User: The target is the putative host cell surface-exposed lipoprotein Ltp-like HTH region domain-containing protein from Micromonospora.
Target sequence: MTTAAPTTPTPTTAAPTTTTPKPKPKATTKAPTEPKVSVEQENAIRAASDYLQYQAFSRSGLIKQLEFEGYPRKIATQAVDSLKVDYKKQAAKMAKDYLDTQPFSRSGLIKQLEFEGYTHAQAVYGVDQVM
Starting minibinder sequence: MRRRRRGFRFRYELEVETPKEDIKELRKLLKRLLEFAKENDLRIRLAEGEADEEFVTIVFMVFTEDLDLIDELLEIIEEYPNIKYVMERLQ

Predicted structure:
Amino acid sequence: MTTAAPTTPTPTTAAPTTTTPKPKPKATTKAPTEPKVSVEQENAIRAASDYLQYQAFSRSGLIKQLEFEGYPRKIATQAVDSLKVDYKKQAAKMAKDYLDTQPFSRSGLIKQLEFEGYTHAQAVYGVDQVM
Amino acid sequence: MRRRRRGFRFRYELEVETPKEDIKELRKLLKRLLEFAKENDLRIRLAEGEADEEFVTIVFMVFTEDLDLIDELLEIIEEYPNIKYVMERLQ
């Protein structure tokens, strides 16, 4: 019984102590408390929620933002999708922000929102709410 | 005619770069910059980001009527010694 462990816990060559049992089955995996989501996943959800409090995002833009922070794409995607965001409303908020900072034609603003990652339907909806 | 014409005397691009190992500090900085902008009627928009094997880079667009707010924004960034930035006036 050594401590090589990938999951385990316990090792030194000076004096290998070994008894049983279950090696460290526990130390790292106190994970009986991780039934559905990891700490990394919970952190990603919180980060995504925080971003939405500060500005509008498209789905793909928010996922990309979490990836830039170092979350794996699968973790970021699951986090963003768990929030059940209404991206039509996000598109409207982003459209308003763009119009507050510079002029756009209707078609130009739709294309800008599509560039930001909104679907065509979301972009059209968002622009029509503010123009 | 109901156009808005104000509010955009100064427009900047702010690029922030940090080593990946300092990502927690980047997250703290992001939160502070966004809250600063909300509290001071300064507009900041997260524009794009890139990451490579060593660094994360994020670009912001910043809009303001008041250059003193730019100085205050930079003071916040400078509290993070491992984070580098470039600020460039666009308008």
Structures and outcomes here are all computed, coming from a model's scoring of the interface, and none is measured. What does the first substitution, Phe63→Arg, do?

Expert: Phe63 lies in the binder's third strand, where its ring rests against the target's Thr101. The mutant is predicted to diminish binding strongly, so the start remains the running best. The model cannot place Arg63 with confidence, so there are no new contacts to read. A likely reason is that a charged side chain replaces a nonpolar ring at a spot where Phe63 touched no acidic residue.

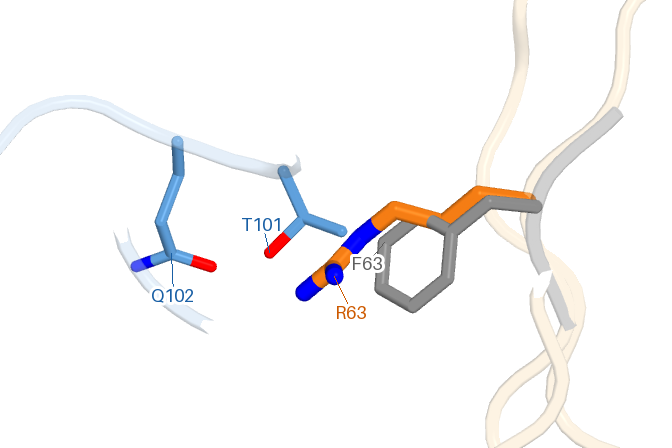
Phe63→Arg laid onto the earlier design's pose, with the old side chain in gray, the new one in orange and the target's Thr101 and Gln102 in blue. Dashes in these pictures mark polar contacts in a single prediction; the text goes by what most predictions agree on, which may be fewer bonds.

User: Next, Arg45→Lys on the second strand. What is Arg45 doing beforehand?

Expert: Binder Arg45 does three jobs: it forms a salt bridge with target Asp97, lies against Tyr98 and hydrogen-bonds to Thr101. Lysine is computed to be highly unfavorable here, and the start is kept. Again the model gives no trustworthy placement. Lysine keeps the positive charge but has fewer hydrogen-bonding groups, so charge alone is probably not enough at this position.

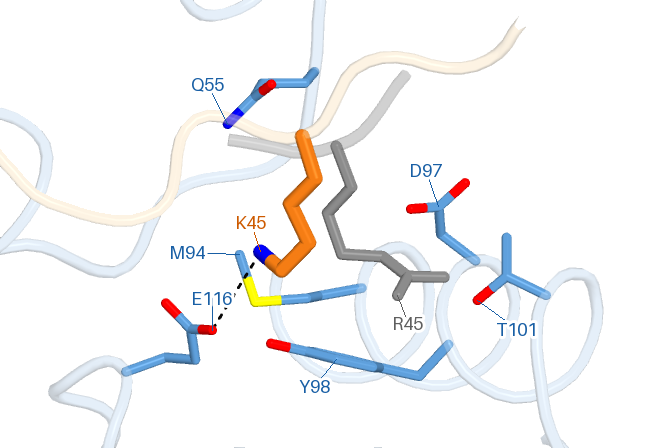
Arg45→Lys, near the target's Asp97, Tyr98 and Thr101.

User: What about a double mutant, Arg27→Trp in helix 1 with Ile58→Pro in strand 3?

Expert: In the start, Arg27 pairs with the target's Glu69 through a salt bridge, while Ile58 only grazes Gln65. Together the two substitutions are predicted to be damaging, and the start stays in place. Trp27 now lies against Phe68 and Glu69, and Pro58 also reaches Phe68, but the salt bridge is gone and Ile23 lets go of Glu69. Losing a positive charge beside Glu69 may explain the drop, though proline in a strand could also contribute; this pair cannot separate them.

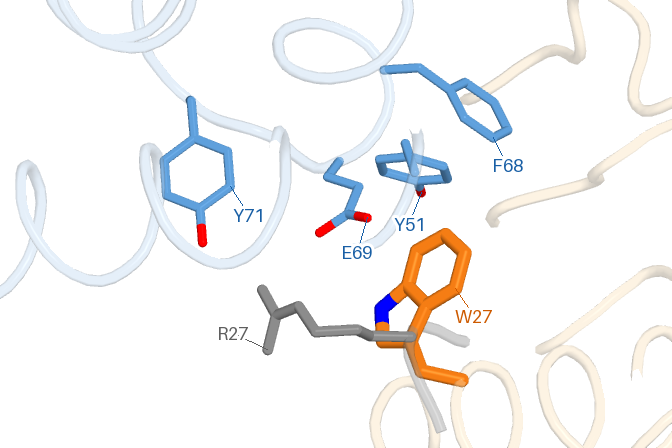
Arg27→Trp, near the target's Phe68 and Glu69.

User: Lys31→Arg keeps the charge. How does that fare?

Expert: Lys31, in helix 1, makes a salt bridge to target Asp50 and rests along Tyr54. The substitution is computed to be unfavorable, so the start is still the running best. Arg31 keeps the salt bridge but no longer lies against Tyr54. That lost contact is a plausible cause, and it suggests that matching the charge does not guarantee an equal fit.

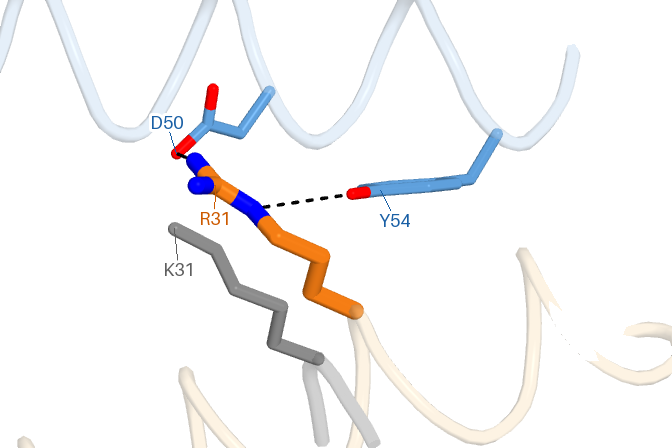
Lys31→Arg, beside the target's Asp50 and Tyr54.

User: Now Arg5→Val in the N-terminal loop together with Leu34→Trp in helix 1?

Expert: Arg5 has no steady contact with the target, and Leu34 sits against Tyr54. This mutant is predicted to boost binding, so Val5 and Trp34 are carried forward in a new running best. Trp34 still covers Tyr54, and Val5 just reaches Leu99. Ile23 loses Glu69 and Lys31 loses Tyr54, so the gain comes despite some lost contacts. A larger aromatic surface against Tyr54 may help, but Val5 could share the credit.

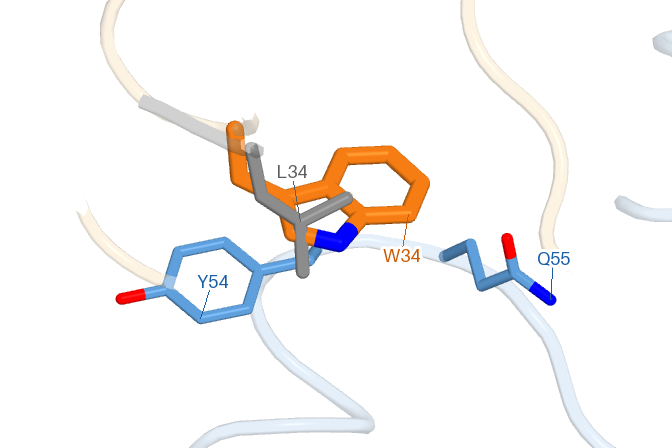
Leu34→Trp, facing the target's Tyr54 and Gln55.

User: On that background, what follows from Leu30→Met plus Arg45→Met?

Expert: Leu30 lies against target Tyr51. Arg45 holds its salt bridge to Asp97 and its place on Tyr98, and now hydrogen-bonds to both Thr101 and Gln102. The pair is predicted to be severely damaging, and the running best does not change. Met30 still covers Tyr51, and Met45 still touches Asp97 and Tyr98, but without the salt bridge or hydrogen bonds. Ile23 and Lys31 regain contacts with Glu69 and Tyr54, which does not make up for it. The missing charge at position 45 is the likelier cause, though this mutant alone does not prove it.

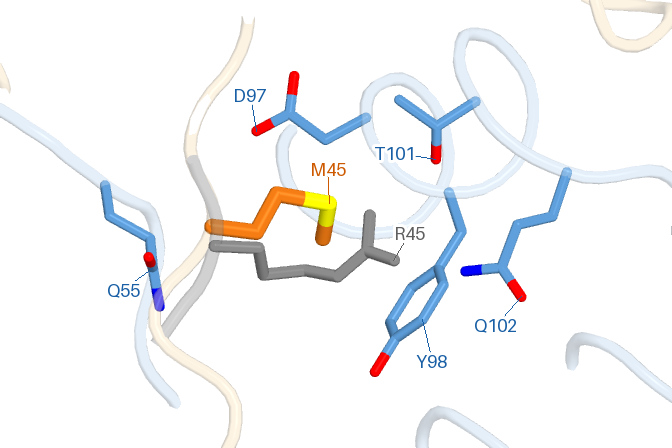
Arg45→Met in the mutant that also carries Leu30→Met, near the target's Asp97, Tyr98, Thr101 and Gln102.

User: Suppose Leu46→Gln in strand 2 is joined by Val56→Tyr in strand 3?

Expert: Leu46 hydrogen-bonds through its backbone to target Gln55, and Val56 has only a light touch on Phe68. The combination is computed to be unfavorable and is not kept. Yet Gln46 keeps the backbone bond and adds a hydrogen bond to Gln65, Tyr56 covers Phe68 and Glu69, and Ile58 reaches Phe68 too. The contacts do not explain the decline.

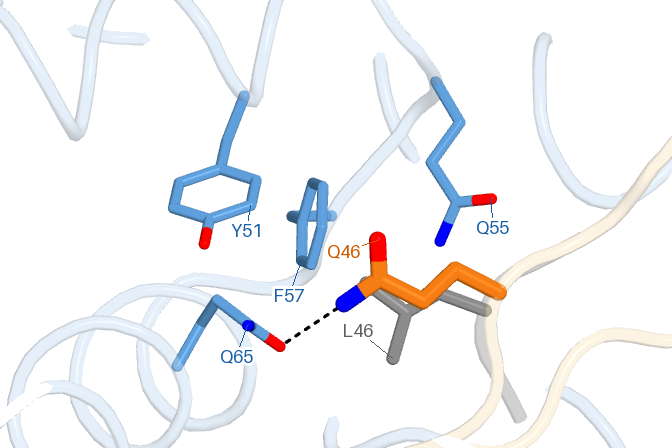
Leu46→Gln, near the target's Tyr51, Gln55 and Gln65.

User: And Leu46→Ile by itself?

Expert: The starting point is the same: a backbone hydrogen bond from Leu46 to Gln55. Isoleucine is predicted to be advantageous, and it joins Val5 and Trp34 in the running best. Ile46 keeps the backbone bond while its side chain settles against Tyr51 and Gln55, and Arg43 gains contact with Thr101. The added nonpolar contact with Tyr51 is a reasonable explanation.

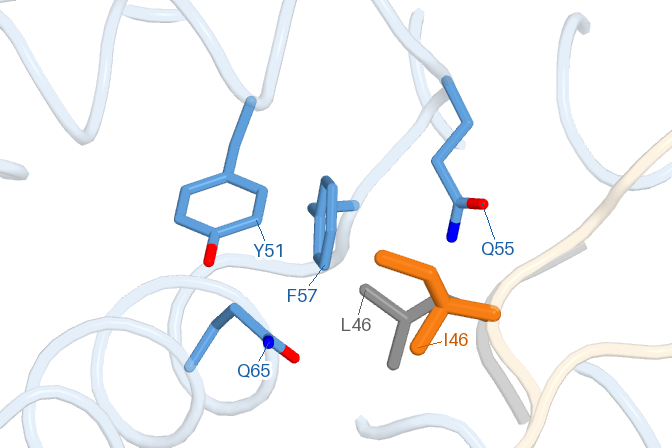
Leu46→Ile, near the target's Tyr51 and Gln55.

User: With Ile46 in place, what do Arg45→Met and Val56→Thr do together?

Expert: Arg45 has the same salt bridge, Tyr98 contact and paired hydrogen bonds as before, and Val56 now rests on Phe68. The double mutant is predicted to diminish binding greatly, so the running best stands. Thr56 stays on Phe68 and adds a hydrogen bond to its backbone, while Met45 touches Asp97 and Tyr98 without any polar bond. Leu30 also loses Tyr54. Loss of the arginine's charge again looks the likelier culprit, since Thr56 keeps its neighbor.

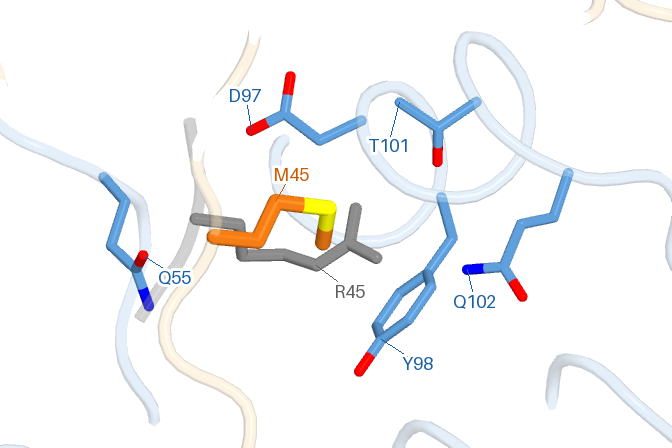
Arg45→Met in the mutant that also carries Val56→Thr, near the target's Asp97, Tyr98, Thr101 and Gln102.

User: What happens with Arg43→Leu, also on strand 2?

Expert: Arg43 forms salt bridges with two target acids, Asp97 and Asp100, and lies against Thr101. Leucine is computed to be strongly unfavorable, and Arg43 is retained. Leu43 only skims Thr101, and neighboring Arg45 loses its own salt bridge to Asp97. An uncharged side chain cannot answer two acids, which probably accounts for much of the loss.

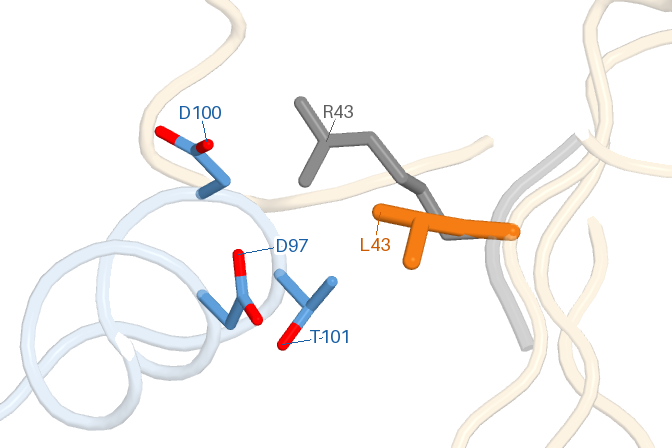
Arg43→Leu, near the target's Asp97, Asp100 and Thr101.

User: Then Gly7→Ile in the loop with Arg27→Leu in helix 1?

Expert: Gly7 slightly touches Thr101. Arg27 now bridges both Asp50 and Glu69 and rests on Ala47. This pair is predicted to be very damaging, leaving the running best as it was. Leu27 reaches only Glu69, Ile7 lightly meets Asp100, and both Ala51 and Val56 come away from Phe68. Arg6 does gain a backbone-to-backbone hydrogen bond with Asp100. Losing the charge that faces two acids is a likely factor, but Ile7 may matter as well.

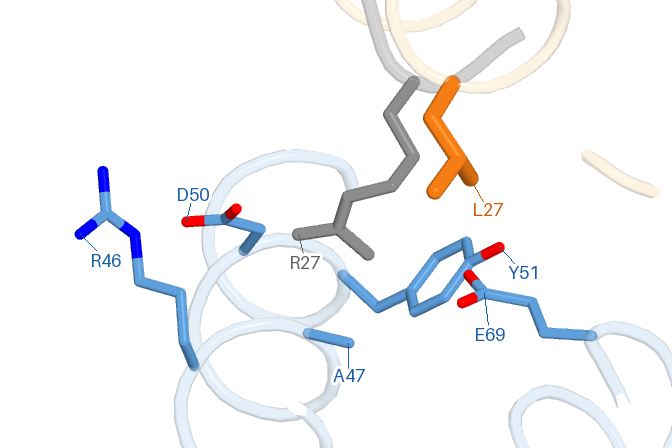
Arg27→Leu in the mutant that also carries Gly7→Ile, near the target's Ala47, Asp50 and Glu69.

User: How does the neighboring loop position respond to Arg6→Gly?

Expert: Arg6 has only faint contact with target residues 99 to 102. The substitution is predicted to be tolerated, with binding about the same; it is not carried forward. Gly6 brushes Thr101, Gln102 and Pro103, and Ile46 gains contact with Gln65. Arg6 forms no firm contact, so there is probably little to lose.

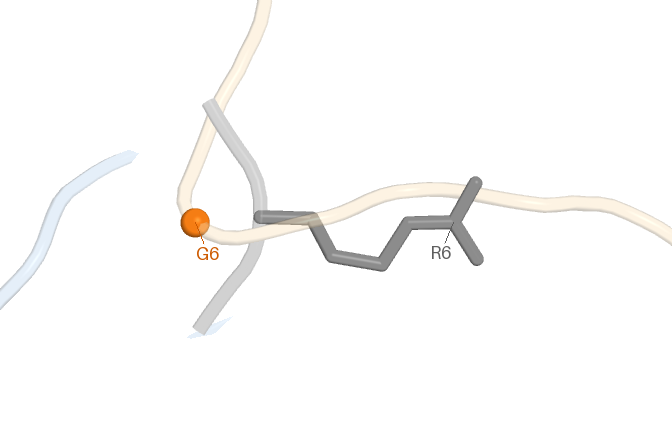
Arg6→Gly, with no target residue close enough to be drawn.

User: What if Arg45→Met is made alone?

Expert: The arginine's salt bridge to Asp97, hydrogen bonds to Thr101 and Gln102, and contact with Tyr98 are all at stake. Alone, the substitution is predicted to weaken binding severely, and Arg45 stays. Met45 keeps only Tyr98, and Arg43 loses its salt bridge to Asp97. With no partner substitution to blame, the harm belongs to this change, most likely through the lost charge and hydrogen bonds.

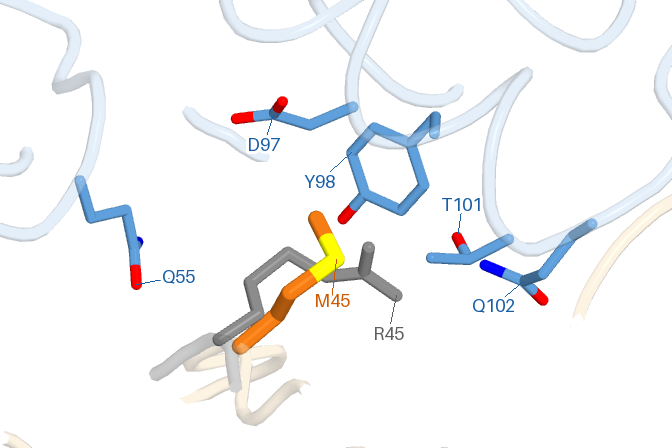
Arg45→Met as a single substitution, near the target's Asp97, Tyr98, Thr101 and Gln102.

User: Next, Leu30→Gln with Phe63→Tyr?

Expert: Leu30 rests on Tyr51 and Tyr54, and Phe63 on Thr101 and Gln102. Together these substitutions are computed to be highly unfavorable, and neither is adopted. Gln30 hydrogen-bonds to Tyr51 but no longer covers the two tyrosines, while Tyr63 keeps Thr101 and drops Gln102. Trp34 and Arg45 each lose a hydrogen bond, and Ala51 leaves Phe68; new contacts from Arg11 and Trp34 do not compensate. Putting a polar side chain against two aromatic rings may be costly, though the two effects remain entangled.

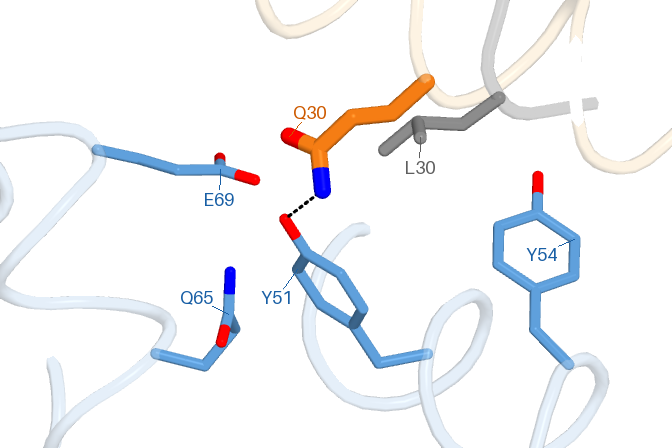
Leu30→Gln, near the target's Tyr51 and Tyr54.

User: And Arg27→Leu without a companion?

Expert: Arg27 holds Asp50 and Glu69 by salt bridges and touches Ala47. On its own, the substitution is predicted to be severely damaging, so Arg27 remains. Leu27 keeps contact only with Glu69, and Val56 loses Phe68. This isolates the cost of removing Arg27, and the missing charge opposite two acids is the natural explanation.

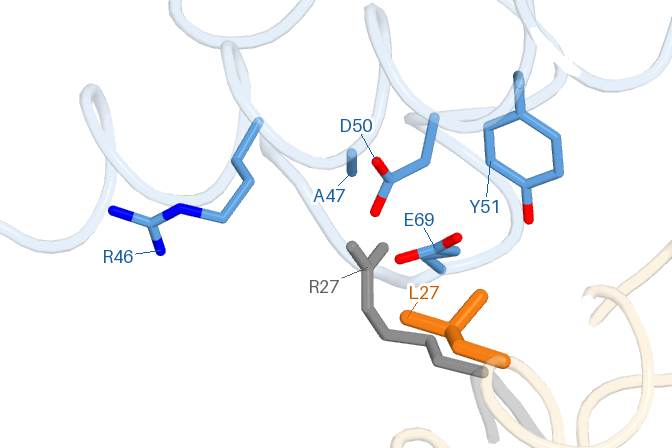
Arg27→Leu as a single substitution, near the target's Ala47, Asp50 and Glu69.

User: What about Arg4→His in the loop alongside Arg45→Met?

Expert: Arg4 has no steady partner in the running best, whereas Arg45 has its full set of polar contacts. The mutant is predicted to diminish binding by a wide margin, and the running best holds. His4 just reaches Asp100, Met45 is left with glancing contacts, and Arg27 gains a hydrogen bond to target Tyr71. Arg45→Met is already very harmful alone, so it can account for the result; the effect of His4 stays unclear.

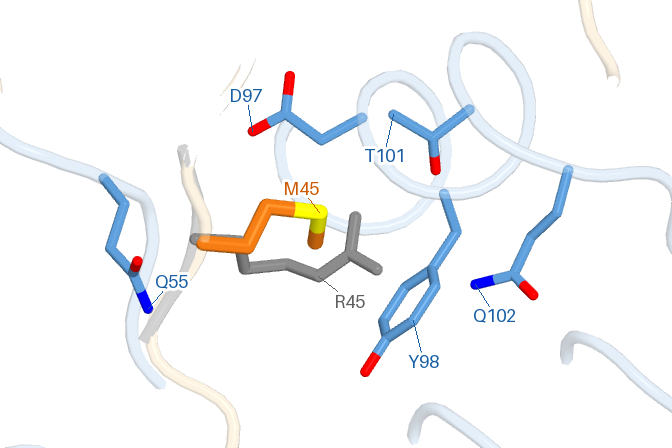
Arg45→Met in the mutant that also carries Arg4→His, near the target's Asp97, Tyr98, Thr101 and Gln102.

User: Gly7→Ile with Phe63→Tyr?

Expert: Gly7 grazes Thr101, and Phe63 covers Thr101 and Gln102. The pair is computed to be unfavorable and is dropped. Ile7 finds no steady contact, Tyr63 keeps only Thr101, and Arg45 loses its hydrogen bond to Gln102. The weaker hold on Gln102 may be the reason, but the two substitutions cannot be told apart.

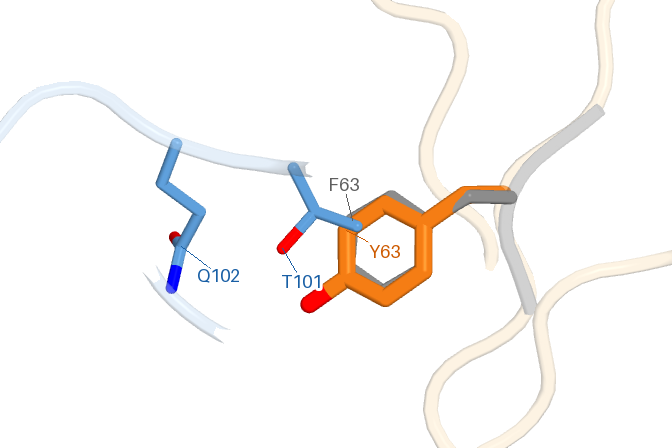
Phe63→Tyr, near the target's Thr101 and Gln102.

User: And Arg4→His with Gly7→Ile?

Expert: Arg4 has no steady contact and Gly7 only a slight one with Thr101. This loop mutant is predicted to be damaging, so it too is set aside. His4 still finds no partner, and Ile7 lightly touches Gln102 and Pro103. These contacts offer no clear explanation.

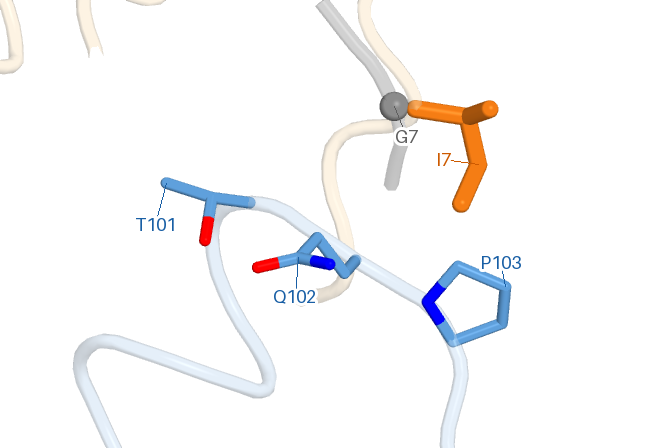
Gly7→Ile, near the target's Thr101, Gln102 and Pro103.

User: Which design is the overall best, and how does it compare with the start?

Expert: It is the running best carrying Arg5→Val, Leu34→Trp and Leu46→Ile, predicted to bind far better than the start.
Final sequence: MRRRVRGFRFRYELEVETPKEDIKELRKLLKRLWEFAKENDLRIRIAEGEADEEFVTIVFMVFTEDLDLIDELLEIIEEYPNIKYVMERLQ

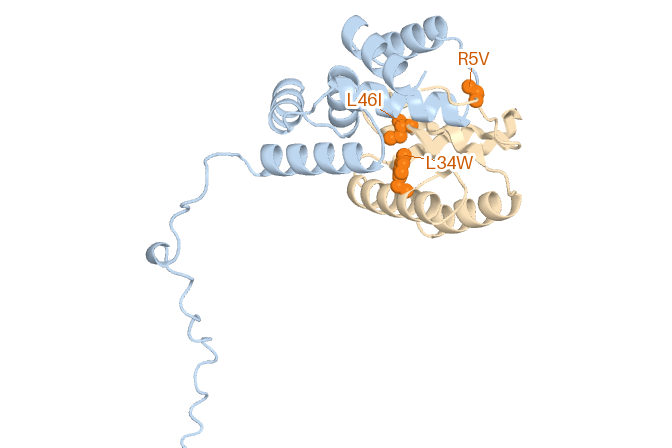
The whole final complex, with the target in pale blue, the binder in pale orange and the side chains that differ from the start as orange spheres.

User: So what does this target want from a binder?

Expert: The predictions favor arginines facing its acidic patches. Arg43 and Arg45 serve Asp97, with Arg43 also reaching Asp100, and Arg27 serves Asp50 and Glu69. Replacing any of them with a nonpolar residue alone is predicted to be very costly, and even lysine fails at position 45.

Around Tyr51 and Tyr54, the predictions favor nonpolar or aromatic side chains: Leu30, Trp34 and Ile46. Ile46 is supported on its own, while Trp34 was tested only with Val5. Glutamine at 30 or 46 appears only in losing pairs, so the case against it is suggestive. Lys31 is better left alone, since even arginine is unfavorable there.

At position 63, phenylalanine suits Thr101 and Gln102; arginine is strongly disfavored, and tyrosine does poorly in both pairs that include it. In the loop, position 6 tolerates glycine, but Gly7→Ile is best avoided: it appears only in losing pairs, though never alone. Above all, the predictions advise against giving up a charged contact for a nonpolar one beside these acids.